User: An arginine juts from a helix at this nanobody's site on the MT0933-like antitoxin protein from Micromonosporaceae.

Target: MGDSGAEPPAPPHDGEVEMGNRDQLHDLRQQAHNAGIEGNSKMTEEQLRKALHKVGKGEQPEMAKHEAKR

Starting nanobody: EVQLVESGGGLVQPGGSLRLSCAASGFLLSYNFMSWVRQAPGKGLEWIGRIDLDGDTNYNPSLKSLVTISRDNSKNTLYLQMNSLRAEDTATYYCARIFLGYDSSSGYNYFSMGYWGQGTTVTVSS

The two are predicted to dock like this:
Amino acid sequence: MGDSGAEPPAPPHDGEVEMGNRDQLHDLRQQAHNAGIEGNSKMTEEQLRKALHKVGKGEQPEMAKHEAKR
Amino acid sequence: EVQLVESGGGLVQPGGSLRLSCAASGFLLSYNFMSWVRQAPGKGLEWIGRIDLDGDTNYNPSLKSLVTISRDNSKNTLYLQMNSLRAEDTATYYCARIFLGYDSSSGYNYFSMGYWGQGTTVTVSS
């Protein structure tokens, strides 16, 4: 397999033009999961966004989560 | 369905400026990390920079004086402003949806390429 591994996955919900708030929160939780942020299902959207920002700047996920929950 | 469509490329003189656009559909820019990359003819991909969910940016240190990434959430459009262009900036420019990961064994975060557009070509020539 010579692919870069960047091929897009086939989404299960083809034809969705606009995502609702529930879909956006699910997406943020998946991103948080991939970023190592534990307990992400119990975090609000605001907390998820703050934690993702901090991990994206190089903070450890546990510290980012702690700071985002303040 | 996720789509990214770059535009705004073209021929520009050395020392000139150009703003590229990336129209996104199927997802919201404000809920995702986004990046610009470029590929000069016969070369590999070069990372330009990224923008986070809240608009904070990070740039390739070798390019940061020449580029600015911004977005307009109401239009779901990402922008790359380039200034003081040189012949070496001739490339195909791509916007990309990227994903943040964390490797607990190494303790480092990383970004991986998810989806990217077909690109827009910039030619810098007198």

How do they meet?

Advisor: Structures and binding outcomes here are all predictions, not measurements. That arginine, target Arg49, forms a salt bridge with binder Asp54 in CDR2. CDR1 lies against target Gln24, Leu28 and Glu45, while CDR3 spans target Asn34, Val55 and Gln60. Each variant is compared with the reference, the best design so far.

User: What does N109T do?

Advisor: Binder Asn109 hydrogen-bonds to target Val55's backbone and touches Gly58. The calculation has no preference, so the reference stays. Threonine still rests on Val55, suggesting the bond is dispensable.

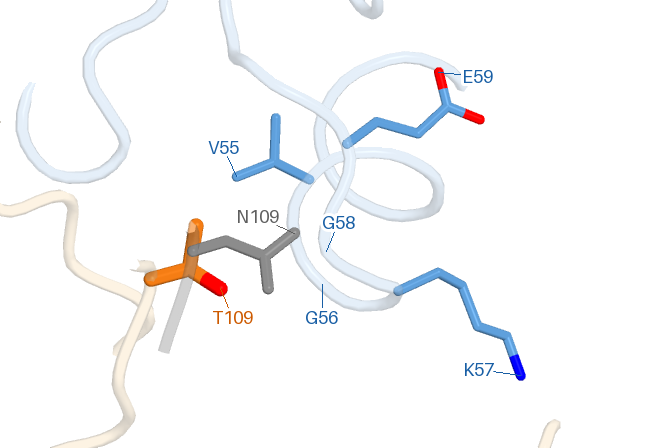
N109T, old side chain gray and new orange, with target Val55 through Glu59 in blue. Throughout, dashed lines are the polar contacts of just the one model drawn; the text goes by what most predictions agree on, which may be fewer bonds.

User: And G26I+Y31N+Y102M?

Advisor: Binder Gly26 grazes target Met19; Tyr31 contacts target Gln24, Leu28, Gln31 and Glu45; Tyr102 meets target Asn34, Ala35, Gln60 and Pro61. The variant is neither favored nor disfavored. Asn31 hydrogen-bonds to target Arg49, and both tyrosine replacements keep their backbone bonds, perhaps offsetting lost packing.

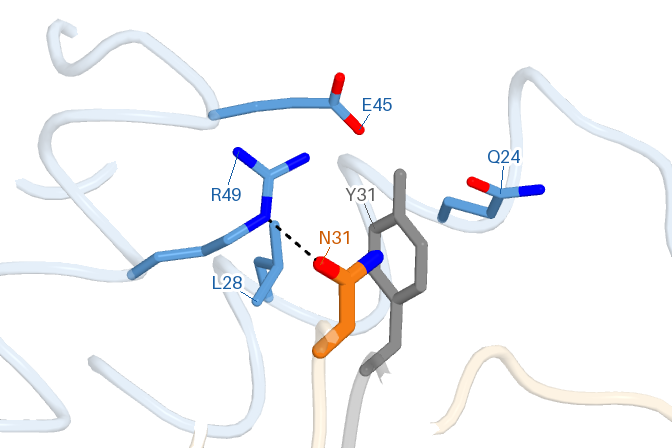
Y31N with target Gln24, Leu28, Glu45 and Arg49.

User: What about D56N+F111L+G114V?

Advisor: Binder Asp56 rests on target His53, Phe111 brushes target Gly56, and Gly114 has no stable partner. This set is disfavored by the calculation. The binder shifts, loosening position 56 from His53 and Leu100 from target Ala35, but no single change can be blamed.

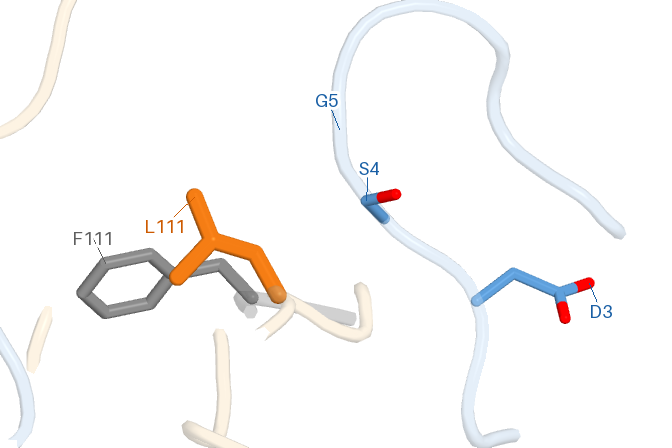
F111L near target Asp3, Ser4 and Gly5, with the old binder overlaid on the new pose.

User: Y31R alone?

Advisor: Binder Tyr31 lies against target Gln24 and Leu28 and hydrogen-bonds to Glu45. Arginine is strongly disfavored. No reliable pose emerges, so repulsion from target Arg49 is only a guess.

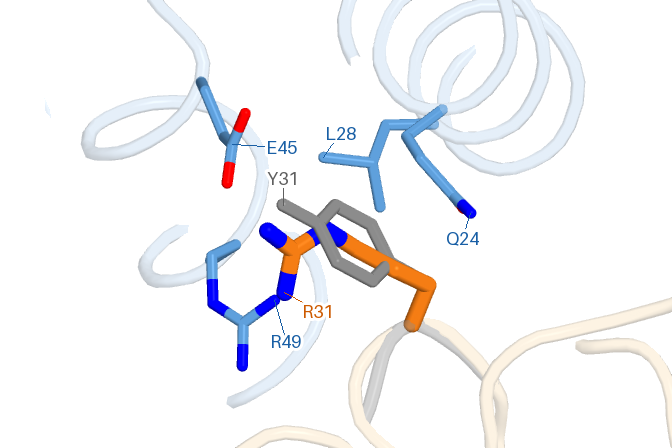
Y31R laid onto the earlier pose, with target Gln24, Leu28, Glu45 and Arg49.

User: How does L100S+N109I fare?

Advisor: Binder Leu100 covers target Ala35, Val55 and Gly56, and Asn109 bonds to Val55's backbone. The calculation heavily disfavors the pair. Ile109 still packs, but Ser100 only skims the patch, probably leaving nonpolar surface uncovered, though its effect is not isolated.

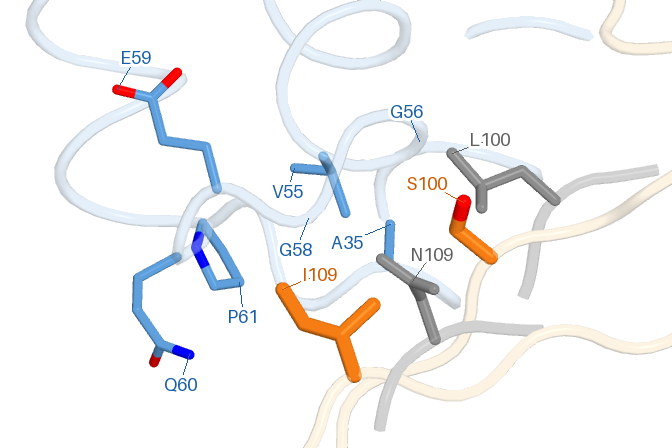
L100S+N109I with target Ala35, Val55, Gly56 and Gly58 through Pro61.

User: And Y31W+G107T?

Advisor: Binder Tyr31 hydrogen-bonds to target Glu45, and Gly107's backbone to target Gln60. This variant is strongly disfavored. Thr107 keeps its bond, while Trp31 packs similarly without bonding to Glu45, and the shifted binder loses its salt bridge to target Arg49. Added bulk at either position could be responsible.

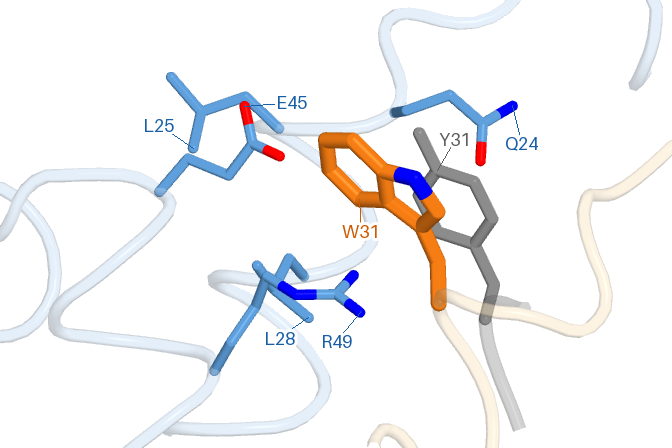
Y31W with target Gln24, Leu25, Leu28, Glu45 and Arg49.

User: What happens with G101F+N109H?

Advisor: Binder Gly101 hardly reaches target Asn34 and Ala35; Asn109 contacts target Val55 and Gly58. Favored by the calculation, this becomes the reference. Phe101 lies against Asn34, and His109 hydrogen-bonds to target Gly56's backbone. The phenyl ring plausibly buries more surface, but either change may contribute.

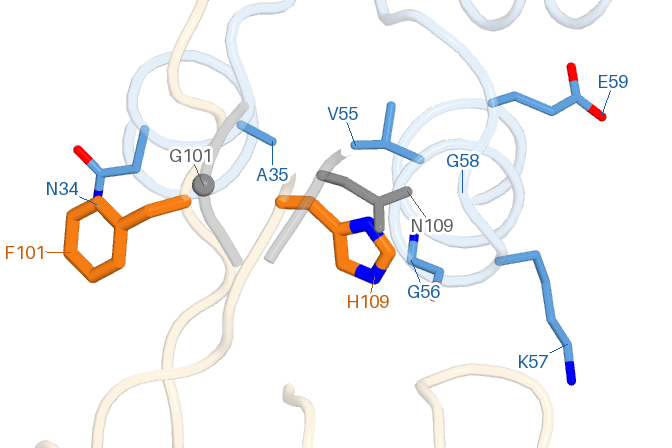
G101F+N109H with target Asn34, Ala35 and Val55 through Glu59.

User: What about D54L?

Advisor: Binder Asp54 makes the salt bridge to target Arg49. Leucine is favored and carried forward. It packs against target Arg49 and His53, while binder Leu53 gains target Leu52. Covering the arginine's hydrocarbon stem and the histidine ring seems worth more than the charge pair.

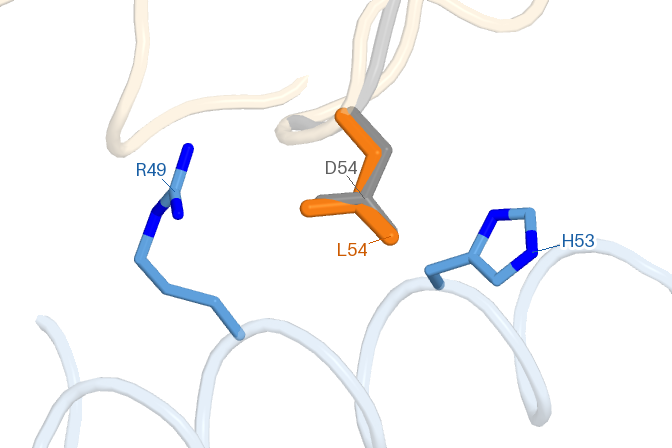
D54L with target Arg49 and His53, the old binder overlaid on the new pose.

User: And D52F?

Advisor: Binder Asp52 touches and hydrogen-bonds to target His53. The calculation disfavors this change. Phe52 reaches target His53, Gly56 and Lys57, but the pose moves and binder Leu54 leaves Arg49. A small polar partner apparently fits better here.

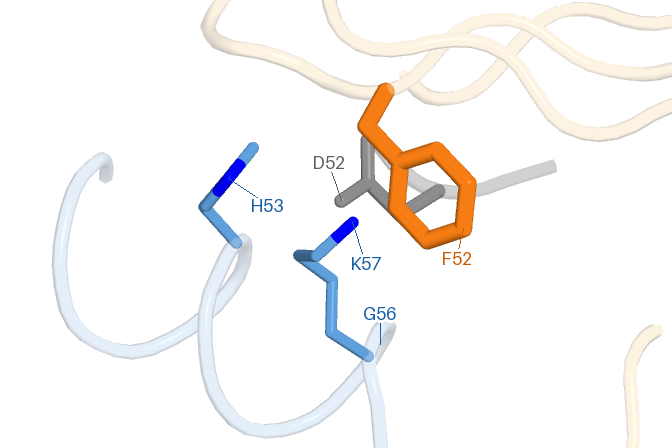
D52F with target His53, Gly56 and Lys57.

User: Does L54I matter?

Advisor: Binder Leu54 sits across target Arg49 and His53. The two come out about level, so leucine stays. Isoleucine keeps both contacts, suggesting that nonpolar character matters more than branching.

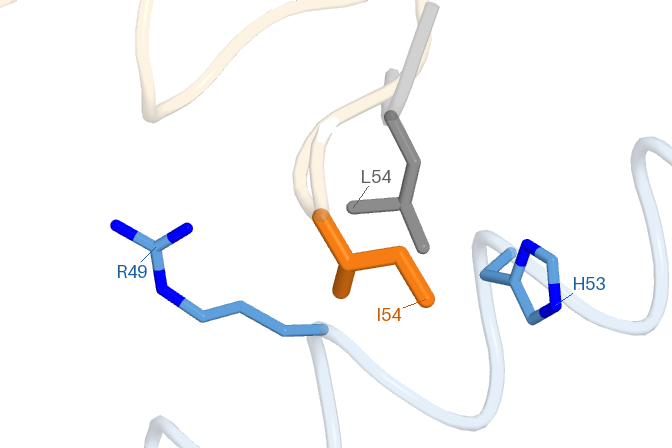
L54I with target Arg49 and His53.

User: What about L54D+F101G+H109G?

Advisor: Binder Leu54 covers target Arg49 and His53, Phe101 meets target Asn34, and His109 now grazes target Val55 and Gly58. The calculation disfavors this by a wide margin. All three positions are left with little or no contact, so lost packing is the likely cause.

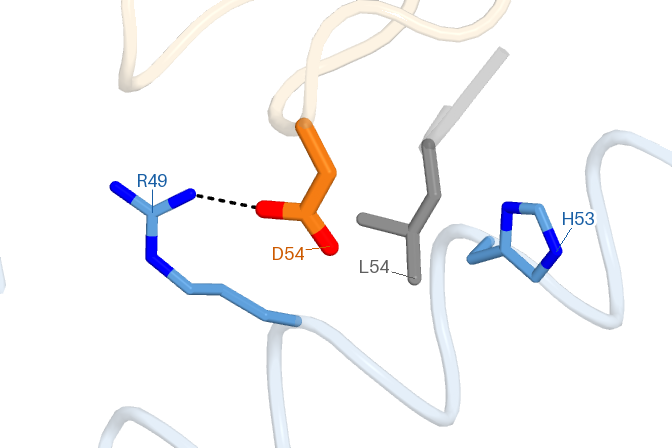
L54D with target Arg49 and His53.

User: And Y31G+F101Q+F111E?

Advisor: Binder Tyr31 sits among target Gln24, Leu28 and Glu45, Phe101 rests on target Asn34, and Phe111 skims target Gly56. The trio is strongly disfavored. Gly31 keeps only its backbone bond to target Gln31, Gln101 scarcely reaches Asn34, and Glu111 has no partner. Losing aromatic surface probably hurts, though each ring's share is unknown.

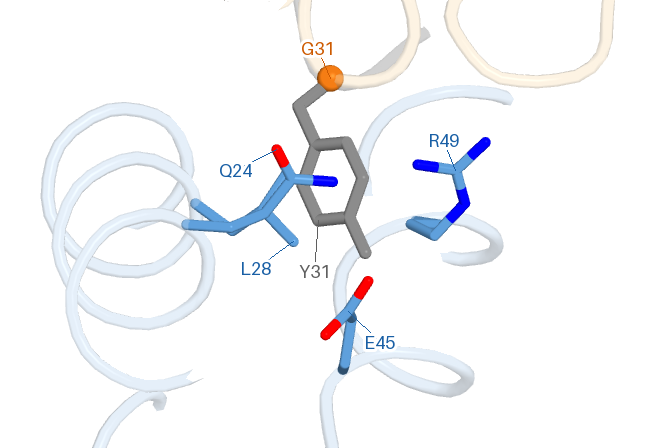
Y31G with target Gln24, Leu28, Glu45 and Arg49.

User: How about L28N?

Advisor: Binder Leu28 leans on target Gln24. The calculation is indifferent, and leucine remains. Asparagine hydrogen-bonds to the same glutamine, apparently an even trade for packing.

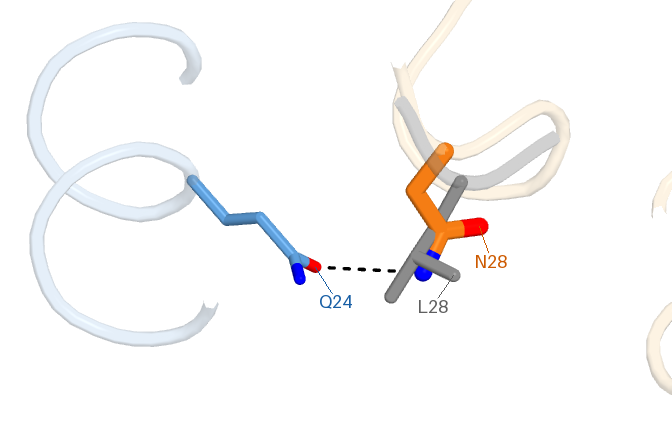
L28N with target Gln24.

User: What does G26I+S30T+L54D do?

Advisor: Binder Gly26 has no lasting contact, Ser30's backbone bonds to target Arg49, and Leu54 covers target Arg49 and His53. The combination is disfavored. Ile26 reaches target Met19 and Thr30 keeps the bond, but position 54 stops packing on Arg49 and binder Leu53 loses target Leu52. Given the earlier D54L result, aspartate is the likeliest cause.

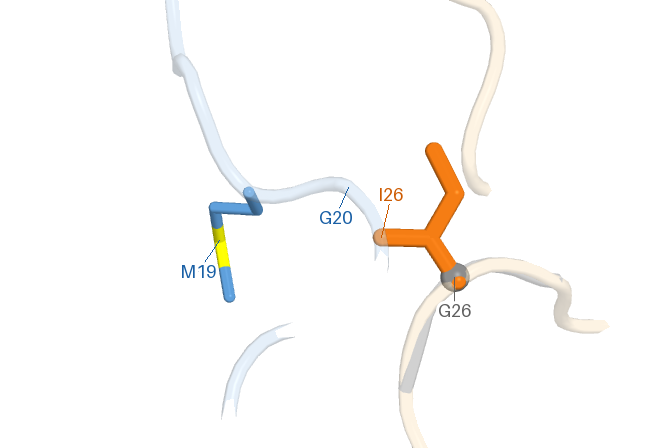
G26I near target Met19 and Gly20, with the old binder overlaid on the new pose.

User: And L29I+I98D+F99Q?

Advisor: Binder Leu29, Ile98 and Phe99 have no consistent target contact. The variant is favored by the calculation and becomes the reference. Gln99 just brushes target Asn34. As the pose shifts, binder Phe111 settles on target Gly56, binder Arg71 leaves the like-charged target Arg49, and binder Arg97 loses its salt bridge to target Asp27. Contacts at the changed positions do not explain the gain; loop reshaping might.

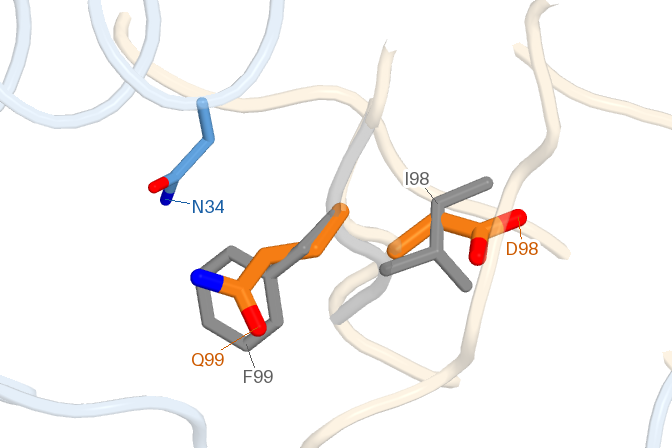
I98D+F99Q near target Asn34, with the old binder overlaid on the new pose.

User: What about F101V?

Advisor: Binder Phe101 lies against target Asn34. Valine is disfavored by the calculation. It hardly reaches Asn34, and binder Tyr102 and Gly107 lose their hydrogen bonds to target Gln60, suggesting that the ring helps position CDR3.

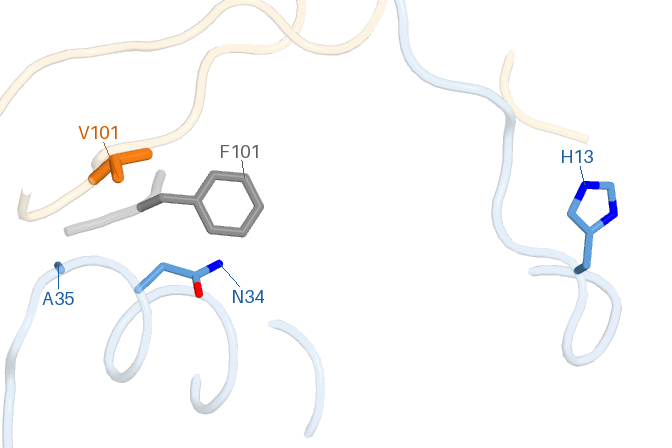
F101V with target His13, Asn34 and Ala35.

User: And Y31N+Y108R?

Advisor: Binder Tyr31 contacts target Gln24, Leu28, Gln31 and Glu45; Tyr108 has no regular partner. Neither design is favored, so the reference stands. Asn31 retains target Leu28 and Gln31 and hydrogen-bonds to Arg49, while binder Asn32 also bonds to Gln31, possibly compensating for the missing ring.

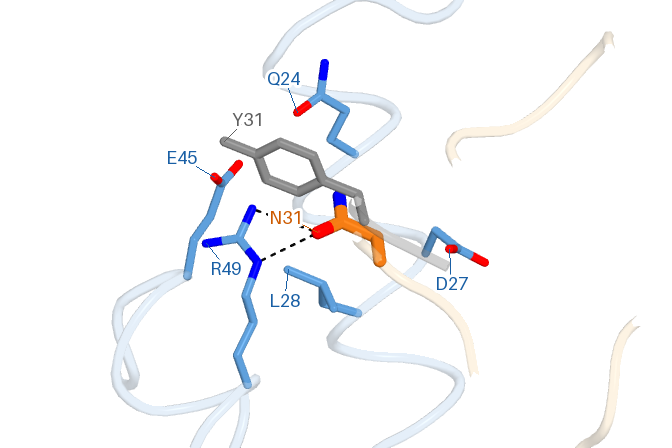
Y31N with target Gln24, Asp27, Leu28, Glu45 and Arg49.

User: Which design comes out best?

Advisor: The one carrying L29I+D54L+I98D+F99Q+G101F+N109H is strongly favored over the start, with a confidently predicted interface.

Final nanobody: EVQLVESGGGLVQPGGSLRLSCAASGFLISYNFMSWVRQAPGKGLEWIGRIDLLGDTNYNPSLKSLVTISRDNSKNTLYLQMNSLRAEDTATYYCARDQLFYDSSSGYHYFSMGYWGQGTTVTVSS

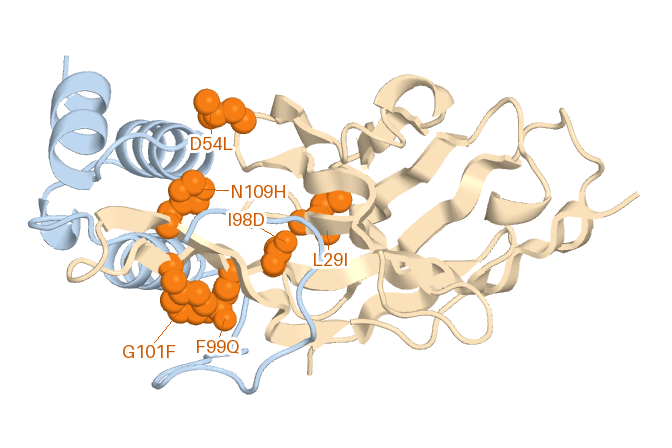
The final complex, target pale blue and binder pale orange, with side chains that differ from the start as orange spheres.

User: What does this target want from a binder?

Advisor: In CDR2, the predictions favor leucine or isoleucine at position 54 over target Arg49 and His53, with binder Asp52 hydrogen-bonding to that histidine and binder Leu53 against target Leu52.

In CDR3, they favor Phe101 on target Asn34. The best model also keeps Leu100 over target Ala35 and Val55, Tyr102 and Gly107 bonded to target Gln60, and His109 on target Gly56. Binder Ile29, Asp98 and Gln99 are supported only as a group.

Binder position 31 appears to suit a neutral side chain that hydrogen-bonds to the target: tyrosine or, in the combinations tried, asparagine. The predictions argue against arginine there, phenylalanine at 52, aspartate at 54, valine at 101, and combinations that strip away large packing side chains.